# Editing a minibinder against a Fido domain-containing protein

Our target is a Fido domain-containing protein, with this sequence: MTIKYLVAKDIIKMNVIQIKRYSPNEPIEVKDLNALEMCVGQLRSSAFGEEVYPSIYEKASILIIQLIKKHPFYSANKRTAFLATYVFLKINGYLLTLNQQESIDLVVDIATYDNDFNQLKCKVINTIKTHTKHI

We start from this binder: RKYTSKELIKLVDDEYPKIKKIVKEKYGDDPEEAYEEMKDVKDDDKIRLYILFFAEEIVDDPNFNKLFKKMAKLDDDDDDDLLR

Predicted starting complex, target first:
């Protein structure tokens, strides 16, 4: 099955949805379009003919990490990142099963993590992998 | 390249009512049928429309609505830059 990817415009629409619905007085604006394009394109990164993020779990993990860390929007980066990741998994046949507190903890942990990036990646991959089921 | 706030809002406001009407007419009240059709879709423009549809239906789900309201009460992502 070929993986279906989000594009920058999909994520922009999700940011609009998040701001209009939950914080309508906050700015609706792309802060760094190049960062957003890099976040989306990074899922398909390869080196020497092999994907850097070969599994759906690694792809979902790098997507949510980079959208939160790179701050491509002025507002709602956490909410947009979570929604984008949930949709990315769903369109590829996976259901993210995090409960409310686990979802909050995940986005906050990513946003506040300031140590080794590989350690953050491993933690997020494990969280997503253990809270995802096939549809 | 820069989008205005009005352009970004229009991007969503123009497209979602159209796709929502189409999905409802074709699949009734079961959005999982739209997902089943999307699995076989190869047309990139159609895939973009299904993605928008799913994003809007997720925020309408009571559990996700509660989650996103709570996330919105967390600090603005930009506030951390002002606390230095």
């Amino acid at each position: 099955m070929t993986i279906k990817y989000l594009v920058a415009k999909d994520i922009i629409k999700m940011n609009v949805i998040q701001i209009k619905r939950y914080s309508p007085n906050e700015p609706i604006e792309v802060k760094d379009l190049n960062a957003l394009e890099m976040c989306v394109g990074q899922l398909r990164s390869s080196a020497f003919g092999e994907e850097v993020y070969p599994s759906i779990y690694e792809k979902a993990s790098i997507l949510i990490i980079q959208l939160i860390k790179k701050h491509p929007f002025y507002s709602a980066n956490k909410r947009t990142a979570f929604l984008a990741t949930y949709v990315f998994l769903k369109i590829n046949g996976y259901l993210l099963t995090l409960n409310q507190q686990e979802s909050i903890d995940l986005v906050v942990d990513i946003a506040t993590y300031d140590n080794d990036f590989n350690q953050l990646k491993c933690k997020v991959i494990n969280t997503i992998k253990t809270h995802t089921k096939h549809i | 390249r820069k989008y205005t706030s009005k352009e970004l809002i229009k991007l969503v406001d123009d497209e979602y009512p159209k796709i929502k009407k189409i999905v409802k007419e074709k699949y009734g009240d079961d959005p999982e049928e739209a997902y089943e059709e999307m699995k076989d879709v190869k047309d990139d423009d159609k895939i973009r429309l299904y993605i928008l549809f799913f994003a809007e239906e997720i925020v309408d789900d009571p559990n996700f609505n509660k989650l996103f309201k709570k996330m919105a009460k967390l600090d603005d992502d930009d506030d951390d830059d002002l606390l230095r």

All the structures and effects that follow come from computer prediction, not measurement, and real binding may differ.

## The central helices and their flanks

Our first trial gives the binder methionine in place of Ile51, tryptophan in place of Phe64 and tyrosine in place of Phe68. With these edits, predicted binding comes out far weaker than for the starting design, which remains our incumbent. Met51 and Trp64 keep their predecessors' contacts, but Tyr68 loses the target's Leu83. Perhaps its hydroxyl suits that greasy spot poorly, though we cannot separate the edits.

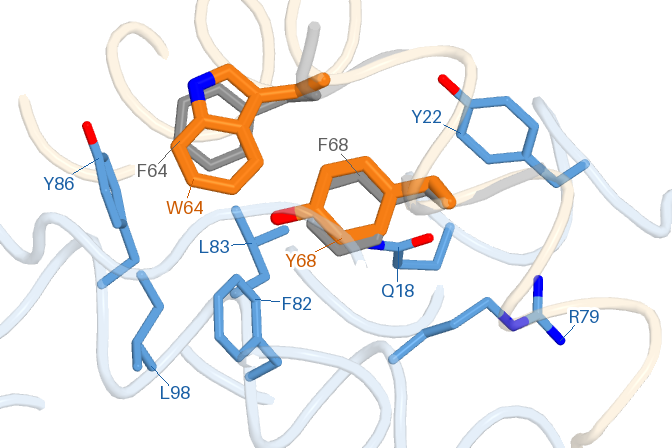
Tyrosine in place of Phe68 and tryptophan in place of Phe64, with old side chains gray, new ones orange, and target residues, including Phe82, Leu83 and Tyr86, blue. Here and below, any dashes link polar atoms that lie close in one sampled model; some don't hold up in repeat predictions, and the text doesn't count them.

Next come lysine in place of Glu36, leucine in place of Lys39 and leucine in place of Phe64. Put simply, they are predicted to make this binder stick more tightly, and all three carry forward. Position 36 has no steady contact, position 39 keeps its backbone hydrogen bond to the target's Lys4, and Leu64 retains the target's Tyr86 while losing Phe82. These contacts do not explain the gain.

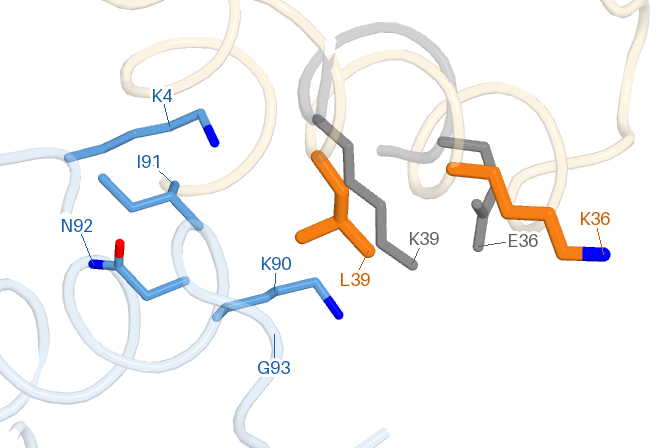
Leucine in place of Lys39 and lysine in place of Glu36, with the target's Lys4, Lys90 and Ile91.

Now take alanine in place of Glu37, aspartate in place of Asn65 and glutamate in place of Asp81. Should these be adopted, we expect the target to be held about equally tightly, so the incumbent stays. Asp65 keeps the hydrogen bond to the target's Tyr22 and adds a salt bridge to its Arg21, without evident benefit. The other two positions make no steady contact.

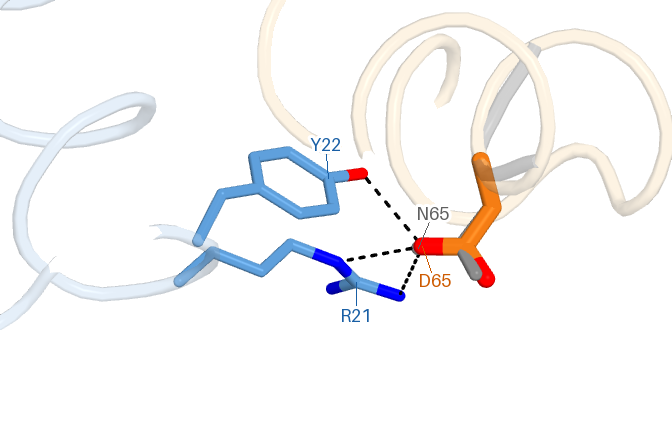
Aspartate in place of Asn65, beside the target's Arg21 and Tyr22.

With isoleucine in place of Ser5, aspartate in place of Phe54 and methionine in place of Glu56, modelled binding comes out weaker than for the incumbent. Ile5 cannot make serine's hydrogen bond to the backbone of the target's Ile28, and Met56 gives up a salt bridge to its Arg21. Asp54 trades packing against the target's Lys90 for a salt bridge, which may be poor compensation for an aromatic ring.

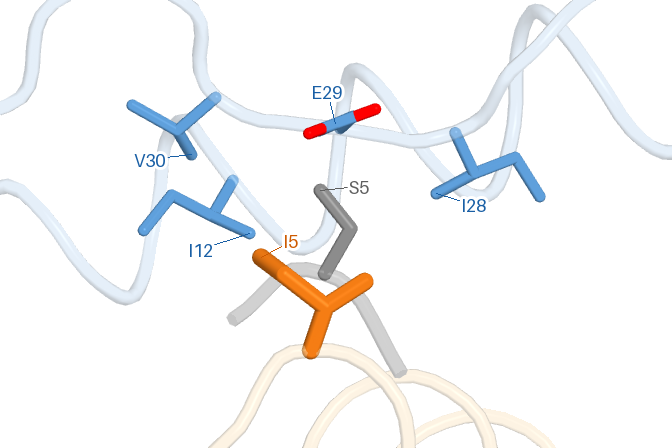
Isoleucine in place of Ser5, near the target's Ile28, Glu29 and Val30.

Consider glutamate in place of Ile9, isoleucine in place of Val41 and methionine in place of Lys66. In short, the binder is predicted to stick much as before, and we keep the incumbent. Each position retains its target partner: Glu9 lies against Ile28, Ile41 grazes Lys4, and Met66 rests on Gln100.

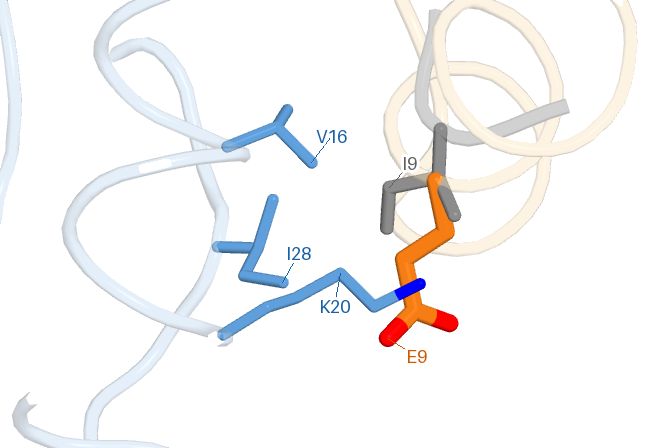
Glutamate in place of Ile9, with the target's Val16, Lys20 and Ile28.

## The acidic tail and the helices before it

Should we adopt alanine in place of Pro17, tyrosine in place of Asp80 and glutamate in place of Asp81, the target is predicted to be held more tightly. This becomes our incumbent. Where Asp80 hydrogen-bonds to the target's His71, Tyr80 lies against its Glu26 and Pro27. Positions 17 and 81 make no steady contact, although removing a proline may stabilize the binder's first helix. Either the packing or the helix could contribute.

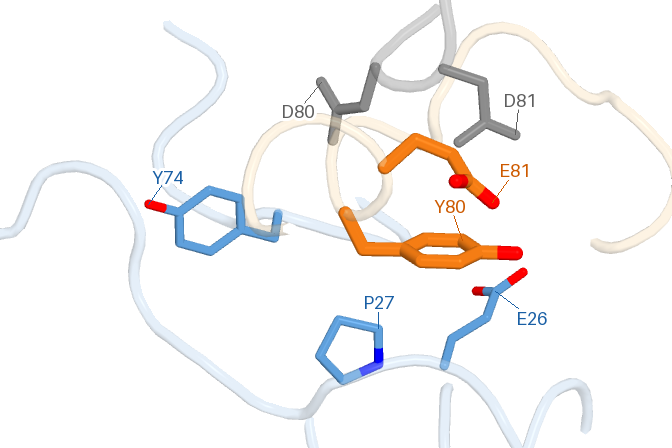
Tyrosine in place of Asp80 and glutamate in place of Asp81, with the old binder overlaid on the new pose near the target's Glu26, Pro27 and Tyr74.

With glutamate in place of Ile58, glutamate in place of Asp76 and arginine in place of Asp77, computed binding comes out far weaker than for the incumbent. The binder shifts, and position 58 loses its packing against the target's Leu83, Tyr86, Val87 and Lys90. Both loop positions lose salt bridges to the target's Lys78, and position 77 also loses hydrogen bonds to the target's backbone. Charge on a greasy patch and a reversed charge beside lysine are both plausible causes.

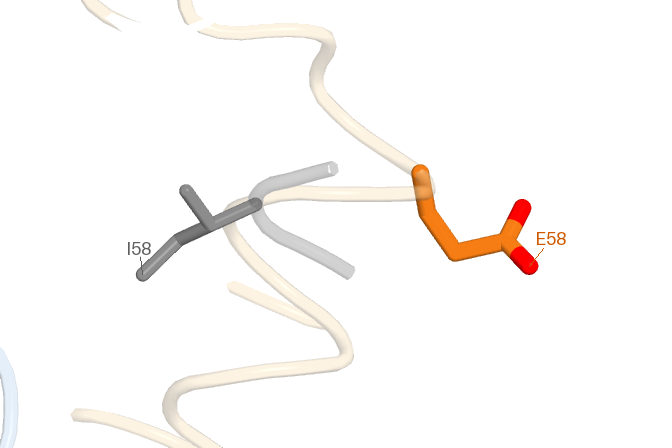
Glutamate in place of Ile58, with the old binder overlaid on the new pose and no target residue near enough to draw.

We move to leucine in place of Ile47, valine in place of Glu56 and aspartate in place of Asn65. Put simply, the predicted grip is about the same, and the incumbent stands. Leu47 still meets the target's Lys4. Val56 keeps the target's Ile17 but drops salt bridges to its Lys20 and Arg21, while Asp65 picks up that arginine. Either these changes offset each other or the bridges matter little.

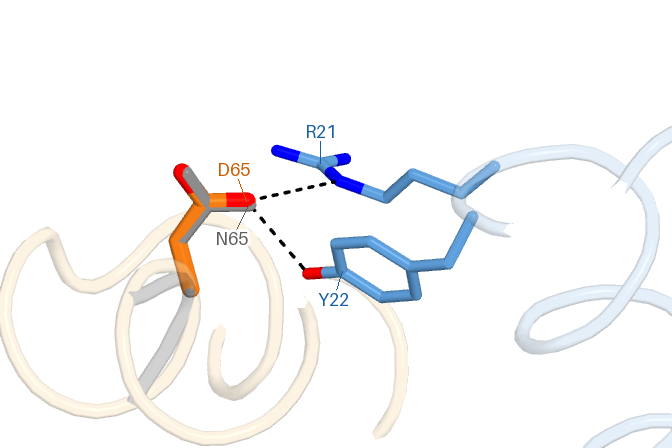
Aspartate in place of Asn65, with the target's Arg21 and Tyr22.

Should we take methionine in place of Ser5, tryptophan in place of Phe68 and phenylalanine in place of Met71, we expect a roughly equal hold, so nothing carries forward. Met5 adds the target's Pro27, and Phe71 keeps methionine's partners. Trp68 loses the target's Arg79 but, unlike tyrosine, retains its Leu83, suggesting that a larger hydrophobic ring can fit.

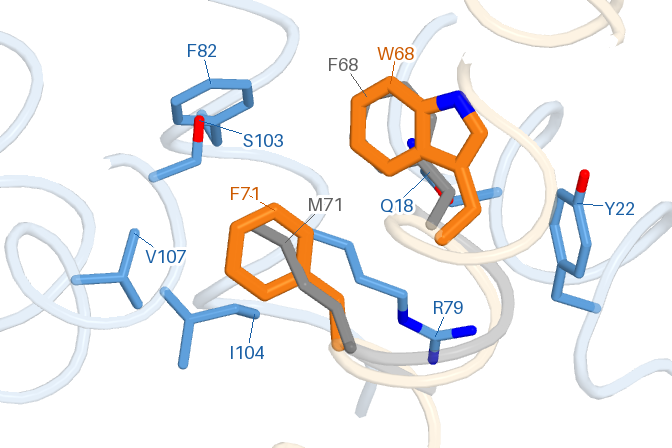
Phenylalanine in place of Met71 and tryptophan in place of Phe68, among the target's Tyr22, Arg79, Phe82 and Ile104.

With tyrosine in place of Ile51, leucine in place of Asp60 and glutamate in place of Lys70, predicted binding comes out far weaker than for the incumbent. Tyr51 keeps the target's Leu6 and Asp10 but loses its Val87 and Ile91, perhaps because the ring fits badly there. Leu60 gives up the salt bridge to the target's Arg21, while position 70 only skims the surface either way.

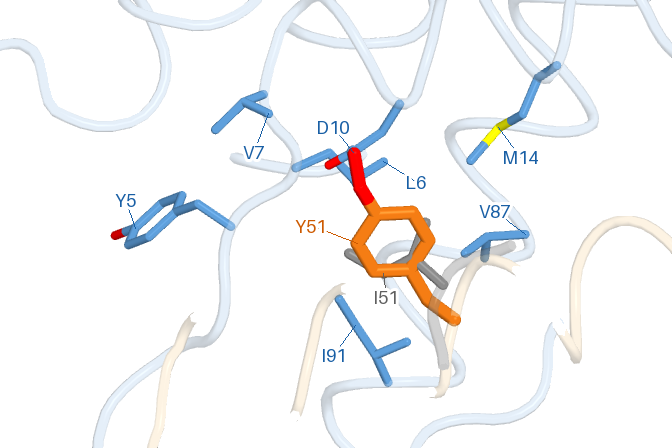
Tyrosine in place of Ile51, among the target's Leu6, Asp10, Val87 and Ile91.

Now try alanine in place of Ser5, asparagine in place of Asp79 and aspartate in place of Tyr80. In plain terms, the modelled binder sticks about as before, and the incumbent stays. Ala5 still touches the target's Ile28, while Asn79 loses links to its Lys31, His71 and Tyr74. Asp80 leaves the target's Glu26 and Pro27 for a salt bridge with its Lys78. So tyrosine seems dispensable here, and the tail may have several ways to settle.

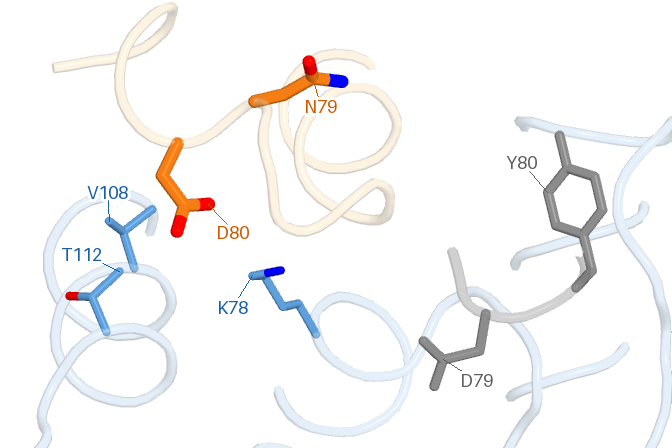
Aspartate in place of Tyr80 and asparagine in place of Asp79, with the old binder overlaid on the new pose near the target's Lys78, Val108 and Thr112.

## Around the target's Tyr22, Phe82 and Tyr86

Should tryptophan in place of Asp60, glutamine in place of Phe68 and valine in place of Lys69 be adopted, we expect the target to be held far more weakly. Trp60 loses the salt bridge to the target's Arg21, and Val69 stays on its Tyr22. Gln68 gains a hydrogen bond to the target's Gln18 but abandons its Arg79, Phe82 and Leu83. That bond probably cannot replace a well-packed ring.

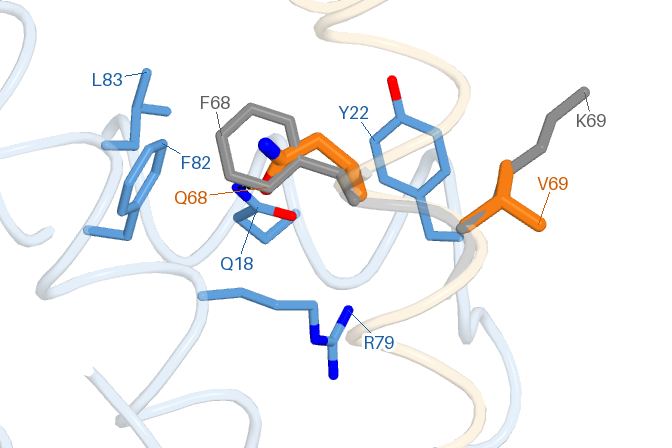
Glutamine in place of Phe68 and valine in place of Lys69, with the target's Gln18, Tyr22, Phe82 and Leu83.

With valine in place of Ala55, histidine in place of Leu67 and isoleucine in place of Met71, computed binding comes out weaker than for the incumbent. Val55 reaches beyond the target's Met14 to its Ile17 and Val87, and His67 gains hydrogen bonds to its Ser103 and nearby backbone. Yet positions 67 and 71 both lose the target's Ile104. Burying a polar side chain may cost more than those bonds repay.

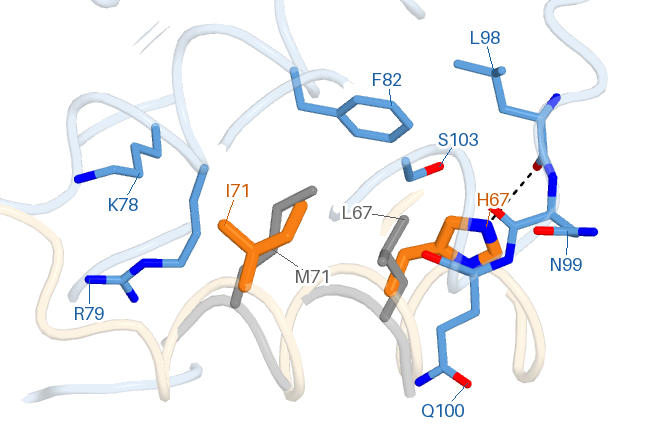
Histidine in place of Leu67 and isoleucine in place of Met71, with the target's Arg79, Phe82, Gln100 and Ser103.

Next we have glutamine in place of Asn63, valine in place of Met71 and glutamine in place of Asp78. Put simply, predicted binding hardly moves, and the incumbent remains. Of methionine's partners, Val71 keeps only the target's Arg79. Gln63 adds a backbone hydrogen bond to the target's Gln100, and Gln78 removes a negative charge near its Glu26, either of which might mask a loss.

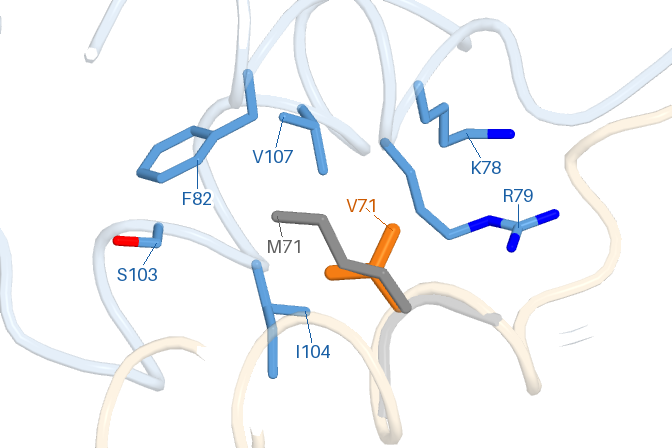
Valine in place of Met71, with the target's Arg79, Phe82, Ile104 and Val107.

Should we adopt serine in place of Ala55, valine in place of Ile58 and asparagine in place of Lys66, the predicted hold is about equally tight, leaving the incumbent in place. Ser55 and Asn66 now only brush the target's Met14 and Gln100, respectively. Val58 loses the target's Val87 and Lys90 but still covers its Leu83 and Tyr86, which may be enough.

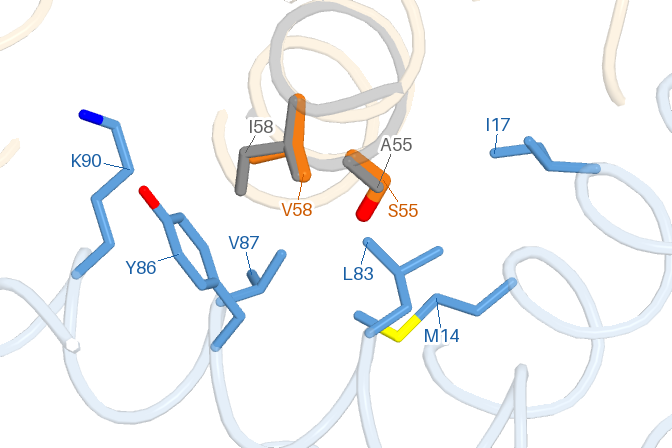
Valine in place of Ile58 and serine in place of Ala55, with the target's Met14, Leu83, Tyr86 and Val87.

With lysine in place of Asp60, phenylalanine in place of Leu64 and phenylalanine in place of Tyr80, modelled binding comes out about equal to the incumbent, which we keep. Phe64 still meets the target's Tyr86, and Phe80 its Glu26 and Pro27. Lys60 loses the salt bridge to the target's Arg21, suggesting that this bridge does not explain the large drops in earlier trials that replace Asp60.

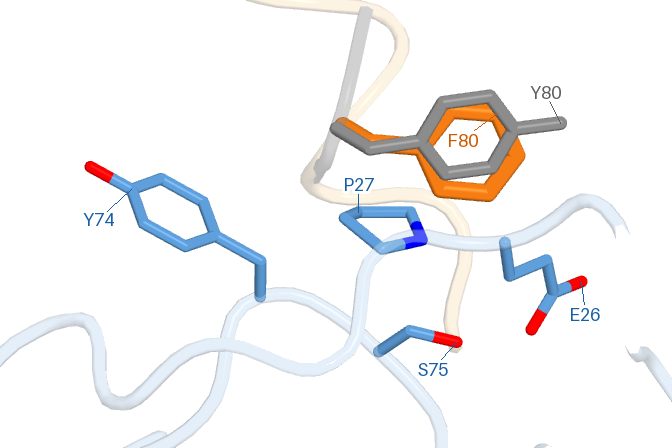
Phenylalanine in place of Tyr80, beside the target's Glu26, Pro27 and Tyr74.

## The whole interface

Our best design combines the second and sixth trials, carrying Ala17, Lys36, Leu39, Leu64, Tyr80 and Glu81. It is predicted to bind far better than the start, with a confidently modelled interface.

Here is its sequence: RKYTSKELIKLVDDEYAKIKKIVKEKYGDDPEEAYKEMLDVKDDDKIRLYILFFAEEIVDDPNLNKLFKKMAKLDDDDDYELLR

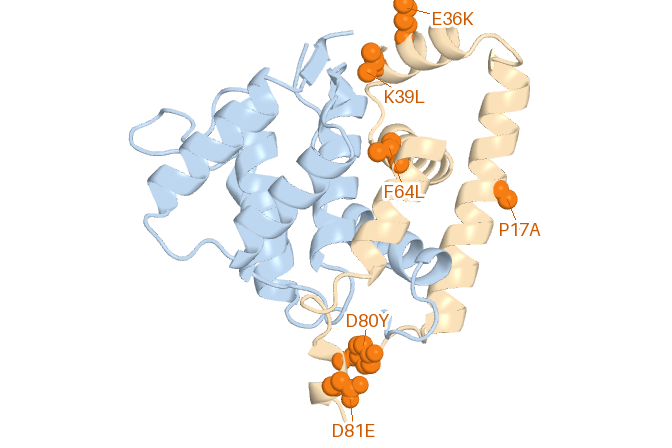
The final complex, with the target pale blue, the binder pale orange and side chains that differ from the start as orange spheres.

So what does this target want? Because the edits come in groups, our answers are inferences. The predictions favor a hydrophobic center on the binder: isoleucine at 51, isoleucine or valine at 58, leucine at 67, and phenylalanine or tryptophan at 68. Together these cover the target's helix from Phe82 to Ile91 and reach its Ile104. They also favor a small residue at binder position 55, probably phenylalanine at 54, and aspartates at 76 and 77 facing the target's Lys78.

The predictions leave more freedom at binder positions 9, 65, 66, 71 and 80, and show little reward for an extra salt bridge to the target's Arg21. They favor avoiding charge at binder position 58, a bulky ring at 51, tyrosine or glutamine at 68, and positive charge at 77. Above all, they favor keeping the central hydrophobic packing over trading it for new hydrogen bonds.